The target was a MaoC family dehydratase N-terminal domain-containing protein from Acidobacteriota, possibly a single domain of the full protein. Its binding site was made mostly of loops, with a few helical residues alongside, and the binder was a 68-residue minibinder.

Target sequence: MSLYFEDFQVDQTFQSRGRTVTETDVVMFAGLSGDHIELHTNAELSKDEMFGQRIAHGTLILAISTGLTADLNLYNDTVVAFYGIDRLRFTKPTFIGDTVRLTKRVAATEKKDDKRGLVSFETKVSNQRNETILVYNDKLLIKTRGE

Starting design: SSPEEREYIPELADDLAETFGELSAARGRPVVARDILRFLVANGMDPEAYPEMAEAIISQVLERLAAQ

Folding the sequences together gives this model.
């Protein structure tokens, strides 16, 4: 059940389920985005690079993280606007076959008016080895319960 | 540079130095600037649009790796 602005408390945390990143995901995302950079698409070239194999687009992992957030149903029915993302960092490569999950922590809340408030989250995406692969601060404008 | 750059770049450089240190050990070769640049580009950085940011990140990662 979706939460209202008042339901979010600073330092409250939420954890998603895991989601395996597949070759299909990477191939389809390259097609969708137009991002055919060879580290994502050329397995033979990637063997000789520092990573040793193809890596997923960081932006694909970001997109997957928004789906993992939606699964939590924190604010699916109460969101007014996605206000933005700050401090986006891609910190480790993701390989085909890796499983990713996220933890979202309420970093700040700020009531805007009687109908809406801004909730700031720190979102950390990690892999099956508990290594952080992507970190960002996201801000959501969320309905108050009102009257 | 802005307060945001002063905090963002050092934090990212710490994370990437850990990552590339692990990759270097696994691959049995040292990290070079190109390795870091390829990762930044693969994750959406345009080094022609942001050459000073790219250079700052790369140099700070390499400095940290050299100090290990």
């Amino acid at each position: 059940m979706s939460l209202y602005f008042e339901d979010f408390q600073v330092d409250q945390t939420f954890q998603s389920r895991g989601r395996t990143v597949t070759e299909t995901d990477v191939v389809m995302f390259a097609g969708l985005s137009g991002d055919h950079i060879e580290l994502h698409t050329n397995a033979e070239l990637s063997k000789d690079e520092m990573f040793g194999q193809r890596i997923a687009h960081g932006t694909l992992i970001l997109a997957i993280s928004t789906g993992l957030t939606a699964d939590l149903n924190l604010y699916n029915d109460t969101v007014v606007a996605f206000y933005g993302i700050d401090r986006l960092r891609f910190t480790k490569p993701t390989f085909i076959g890796d499983t990713v999950r996220l933890t979202k922590r309420v970093a700040a809340t700020e009531k805007k008016d009687d109908k809406r408030g801004l909730v700031s989250f720190e979102t950390k995406v990690s892999n099956q080895r508990n290594e952080t692969i992507l970190v960002y601060n996201d801000k959501l404008l969320i309905k108050t319960r009102g009257e | 540079s802005s307060p945001e750059e002063r905090e963002y770049i050092p934090e990212l450089a710490d994370d990437l130095a850990e990552t590339f240190g692990e990759l270097s050990a696994a691959r049995g070769r040292p990290v070079v600037a190109r390795d870091i640049l390829r990762f930044l580009v693969a994750n959406g950085m345009d080094p022609e649009a942001y050459p000073e940011m790219a250079e700052a990140i790369i140099s700070q990662v390499l400095e940290r790796l050299a100090a290990q």

All structures and binding outcomes here came from computation, not from experiment. In the starting model, the binder's first helix ran along the target stretch from R87 to K92, then reached target M50 and F51. A loop led into the second helix, which met target L39, H40, E49, G58 and the surface around F90. Changes were always made to the binder, and each design was compared with the current lead, the best design up to that point.

D15E+R38L likely favored complex formation. In the first helix, binder D15 had rested only on target T91, whereas the longer glutamate also lay against target R89 and formed a salt bridge with it. In the second helix, L38 gave up the arginine's salt bridge to target E49 but kept a hydrophobic contact with target L39. Either change could have supplied the gain, and both were carried forward in the new lead.

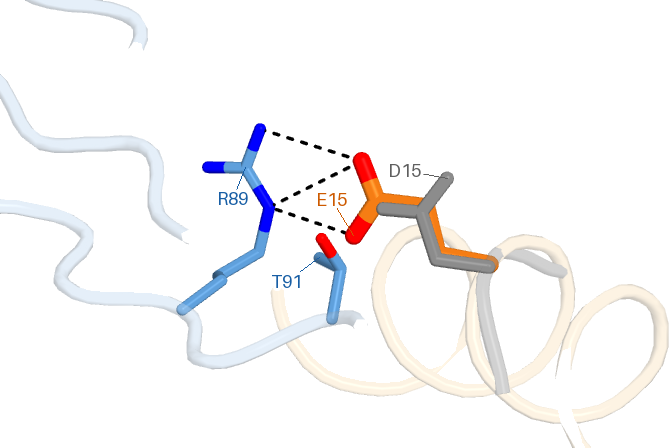
D15E beside target R89 and T91, with the old side chain in gray, the new one in orange and target residues in blue. Dashes in these pictures mark polar contacts in a single prediction; the discussion ignores those that don't recur across predictions.

Predicted affinity decreased with Y8W+I9V. Binder Y8 had lain against target R87 and R89 and hydrogen-bonded to the backbone of target L88. Tryptophan only grazed R87, and binder E11 lost its packing against R89. Position 9 made no lasting target contact in either form, so a poor fit of the larger ring was the likelier cause.

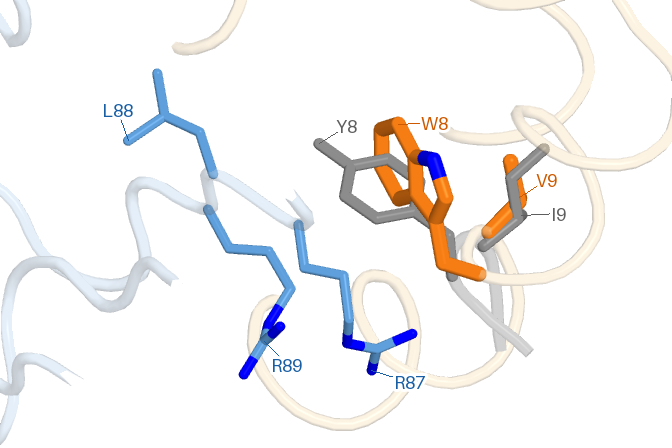
Y8W+I9V with target R87, L88 and R89.

E18D+N43I was also flagged for lower predicted affinity. Binder position 18 stayed clear of the target. I43, in the second helix, still touched target G58 and F90 but could not make asparagine's hydrogen bond to the G58 backbone. Binder A42 also lost its backbone hydrogen bond to target H40, and binder F39 left target T91. A branched, nonpolar side chain may have sat awkwardly here, although aspartate could also have weakened the first helix.

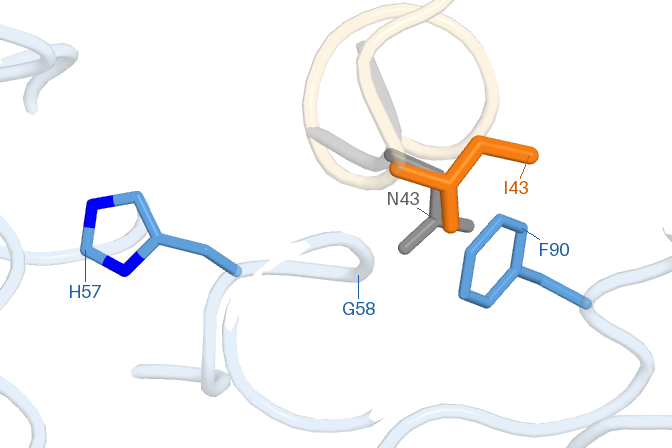
N43I with target H57, G58 and F90.

The next design, R29N+L38I, was modelled as a looser binder than the current lead. In the binder's loop, the shorter N29 kept little of arginine's contact with target M50. I38 reached target E49 and F51 as well as L39, and binder F39 picked up target I55. Those extra contacts did not add up to a better design.

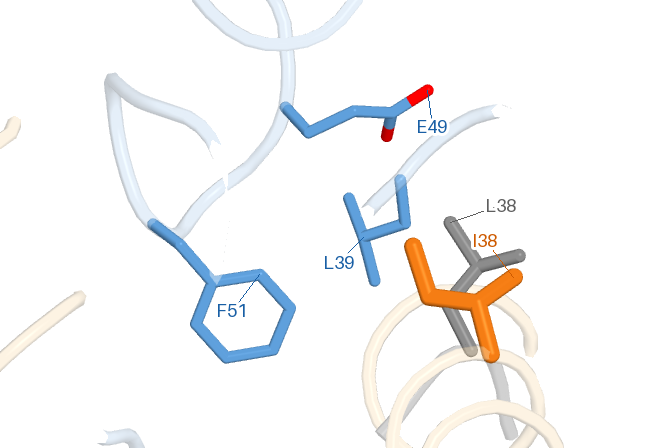
L38I with target L39, E49 and F51.

Calculations on E15W+D35F suggested far poorer binding. Binder E15 had paired with target R89, while binder D35, in the second helix, had lain against target M50 near E49. With both acids replaced by large aromatics, the binder could not be placed reliably on the target. Crowding was a plausible cause, but neither change could be singled out.

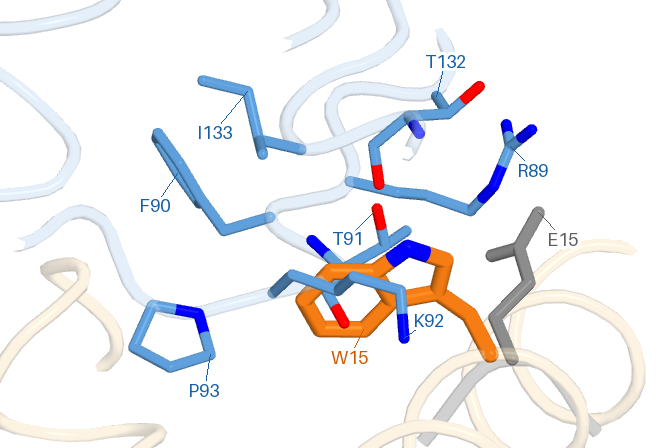
E15W overlaid on the earlier design's pose, near target R89 through P93, T132 and I133.

The E15N+E22K variant was predicted to bind less tightly than the current lead. Binder N15 kept target T91 but lost R89. Farther along the first helix, binder E22 had formed a salt bridge with target K92, despite lying near the acidic target E131. Lysine turned that attraction into a meeting of two positive charges, which plausibly contributed to the decline.

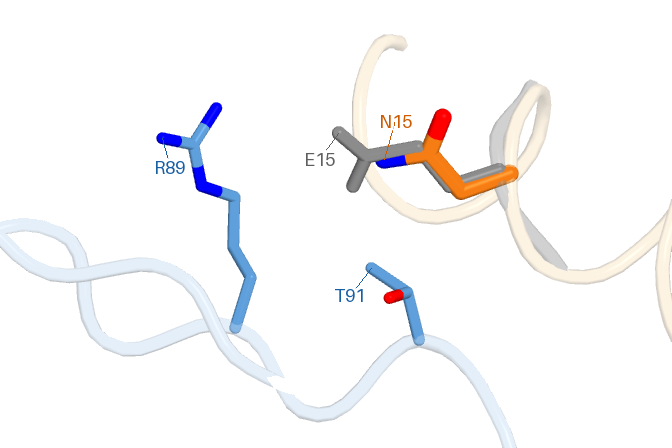
E15N with target R89 and T91.

R27Q+N43S likely left complex formation about unchanged. At the end of the first helix, Q27 stayed against target M50 but lost the hydrogen bond to the backbone of target K47. Binder S43 kept target F90, while the hydrogen bonds to target G58 and H40 disappeared. Those two bonds had also been lost with N43I, so their absence alone probably did not explain that earlier decline. The lead was kept.

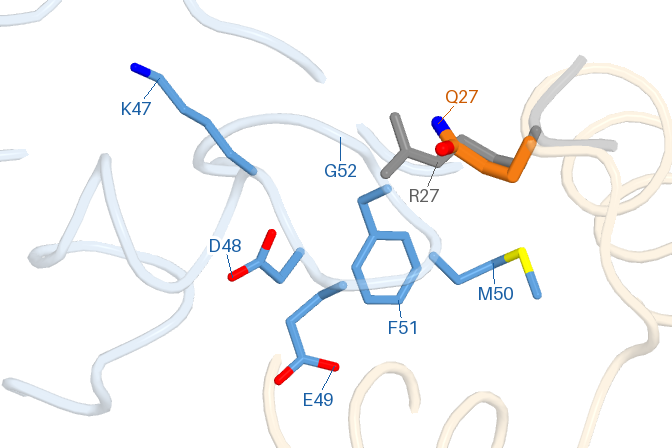
R27Q with the target segment from K47 to G52, including M50.

Predicted affinity was roughly maintained after E7A+E15A. The alanines removed salt bridges from binder position 7 to target R87 and from position 15 to target R89, though A15 still touched target T91. Both bridges appeared dispensable, perhaps because binder E11 could pair with the same arginines. In hindsight, this pointed toward E22K as the costly half of E15N+E22K.

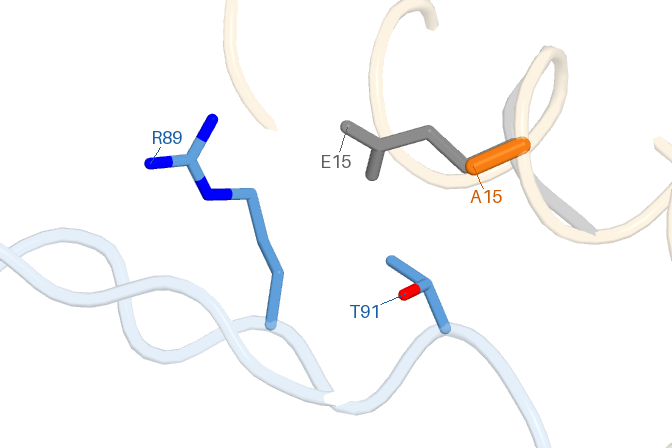
E15A with target R89 and T91.

E15A+D35N was flagged for a steep fall in predicted affinity, and its model gave no trustworthy binding arrangement. Since E15A had just been tolerated in another pairing, suspicion fell on D35N. Neutralizing binder D35 might have seemed helpful, given the negative charge of nearby target E49. The contacts did not explain why the aspartate would be preferred.

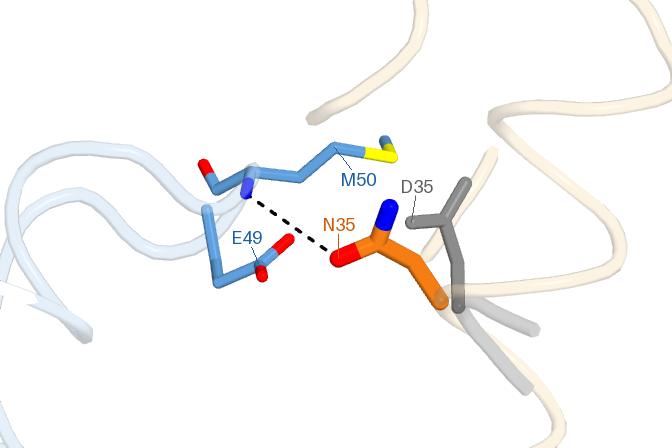
D35N with target E49 and M50.

L12R+R29H produced a much looser binder in the model. Binder H29 preserved the contact with target M50. R12 gained a hydrogen bond to the backbone of target F90 but lost leucine's packing on target R89, and binder Y8 and E11 lost contacts too. A long, positive side chain beside the target's arginines probably disturbed this section of the first helix.

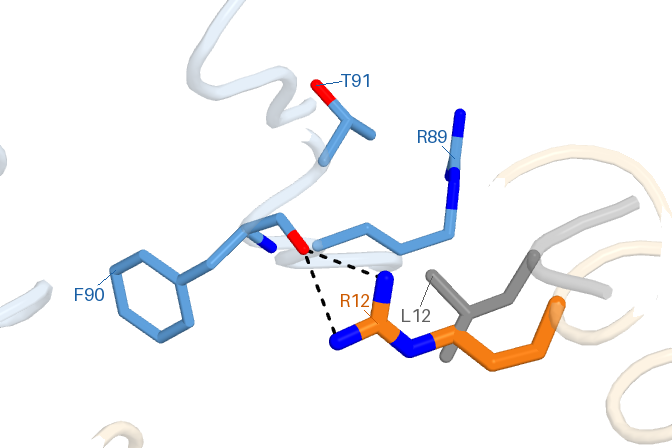
L12R with target R89, F90 and T91.

Evaluating Y8E+P10A suggested essentially unchanged binding, so the lead stayed. Binder E8 lost tyrosine's hydrogen bond to target L88 but gained a salt bridge with target R87, while binder E11, L12 and E15 stopped packing on target R89. Position 10 made no lasting contact. The new charge pair may have compensated for the losses, something tryptophan could not offer at position 8.

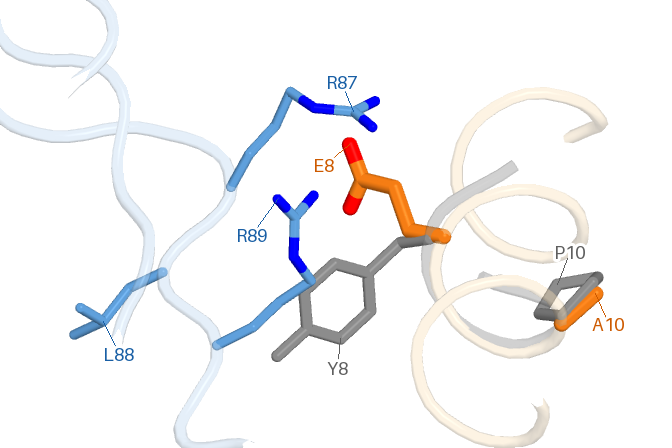
Y8E+P10A with target R87, L88 and R89.

The E15I+F39Y variant was expected to bind less tightly than the current lead. Binder I15 retained only target T91. Binder F39 had nestled among target F51, F90, T91, K92 and P93, and tyrosine added hydrogen bonds to the F90 and K92 backbones. However, it lost T91, as did binder L16, and binder T19 lost its hydrogen bond to K92. Accommodating the hydroxyl may have cost more than it returned, though E15I could have contributed.

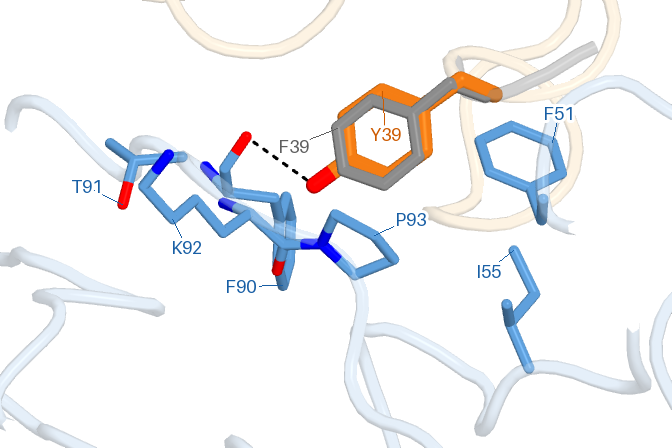
F39Y with target F51, I55 and F90 through P93.

E4Y+E7M likely had little effect on complex formation and was not adopted. Near the start of the first helix, binder E4 had only brushed target R87, and tyrosine made no persistent contact. Methionine at position 7 gave up the salt bridge to R87, again suggesting that this peripheral pair mattered little.

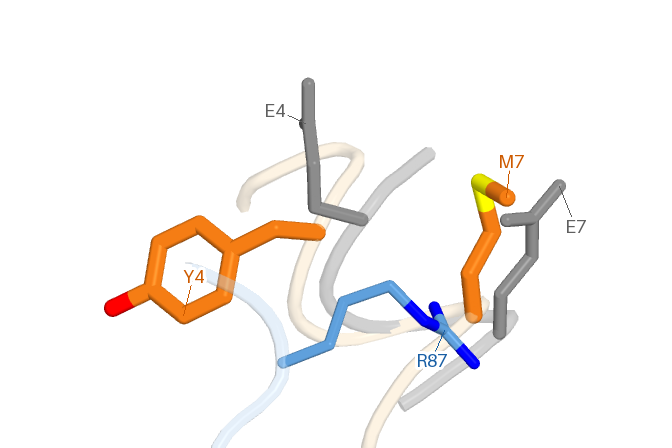
E4Y+E7M with target R87.

With E7M+P30N, predicted affinity decreased. Binder M7 again hardly reached target R87, and loop position 30 only skimmed target M50 before and after. The contacts offered no clear explanation. Because E7M had been tolerated alongside E4Y, one possibility was that proline's rigidity helped shape the binder's loop.

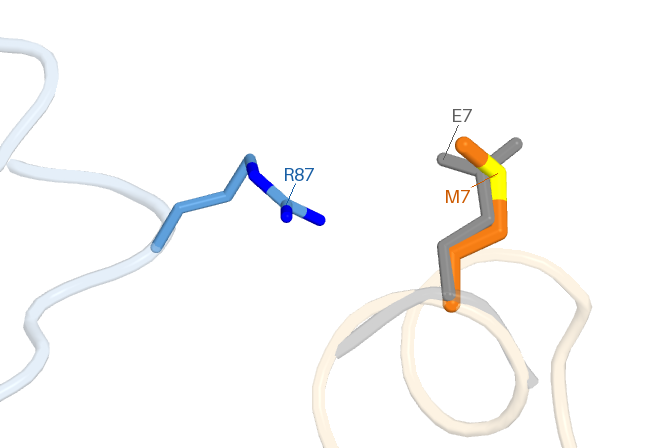
E7M with target R87.

F20Q+R29I was flagged for much weaker predicted binding, with no dependable bound structure. Binder F20 had covered target M50 and F51 from the first helix, and binder R29 had met M50 from the loop. Glutamine is a poor substitute for an aromatic ring on such a hydrophobic surface, though the branched isoleucine may also have upset the loop.

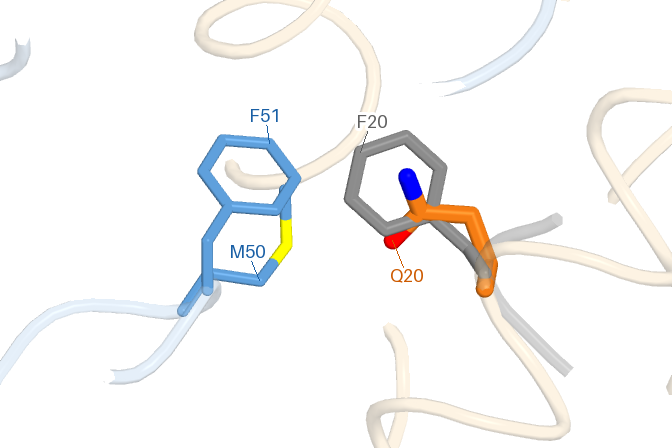
F20Q with target M50 and F51.

The L16I+L23M design was modelled as about as tight a binder as the current lead, which stayed in place. Binder M23 covered target M50 and F51 just as leucine had. Binder I16 left target T91 and lightly touched F90, while binder Y8 gained packing on target L88. Both changes kept similar size and hydrophobicity, which probably accounted for the tolerance.

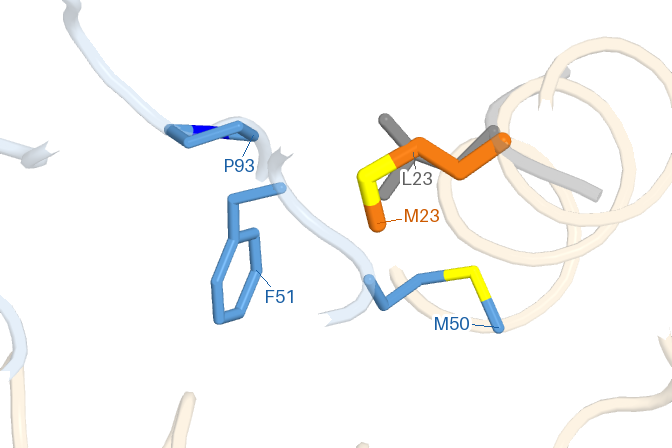
L23M with target M50, F51 and P93.

Modelling R29Y+F39N suggested far poorer binding, and the binder's position became uncertain. Asparagine at binder position 39 removed the ring that had spanned target F51 and F90 through P93, putting a small polar group against a largely nonpolar surface. That was a plausible cause, but replacing binder R29, beside target M50, may have shared the responsibility.

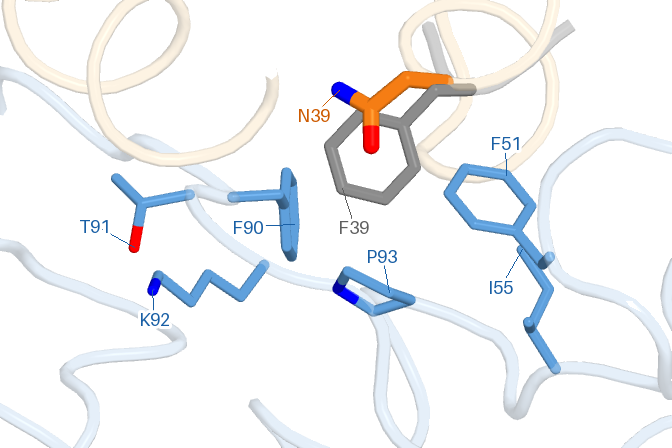
F39N with target F51, I55 and F90 through P93.

The P10A+Y50N variant was predicted to bind more tightly than the current lead and replaced it. Neither binder position, 10 in the first helix or 50 in a loop, held a lasting target contact before or after, so the interface did not explain the gain. Alanine generally suits a helix better than proline, but P10A had brought no net improvement alongside Y8E, and the effect of Y50N was never isolated.

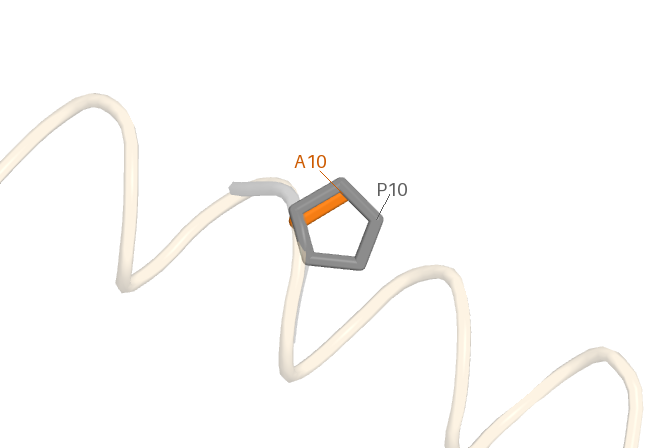
P10A, with no target residue near enough to be shown.

This was the best design overall. It carried P10A+D15E+R38L+Y50N, had a confidently modelled interface and was predicted to bind far better than the starting design.

Final design: SSPEEREYIAELADELAETFGELSAARGRPVVARDILLFLVANGMDPEANPEMAEAIISQVLERLAAQ

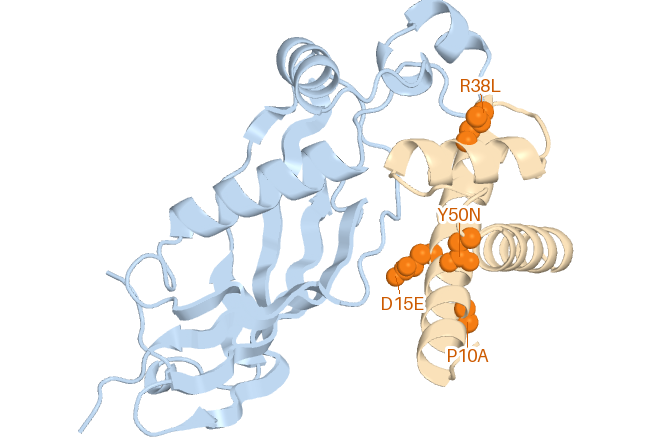
The final complex, with the target in pale blue, the binder in pale orange and side chains that differ from the start as orange spheres.

For this target, the predictions favored a hydrophobic center with suitably charged edges, although paired changes left each position's role an inference. The center called for binder F39 against target F51 and F90 through P93, and for binder F20 with leucine or methionine at 23 over target M50 and F51. Along the target's basic stretch, the favored binder residues were tyrosine or glutamate at 8, leucine at 12 and glutamate at 22, opposite target K92. Binder E11, never varied, bridged target R87 and R89, while the salt bridges from positions 7 and 15 appeared optional. The best design also kept binder R29, P30 and D35 near target M50 and placed leucine at 38 against target L39.

The predictions argued against positive charge at binder positions 12 and 22, tryptophan at 8, isoleucine at 43, polar replacements for the two central phenylalanines, and replacing D35 even with asparagine. Added contacts and hydrogen bonds did not by themselves signal better predicted binding.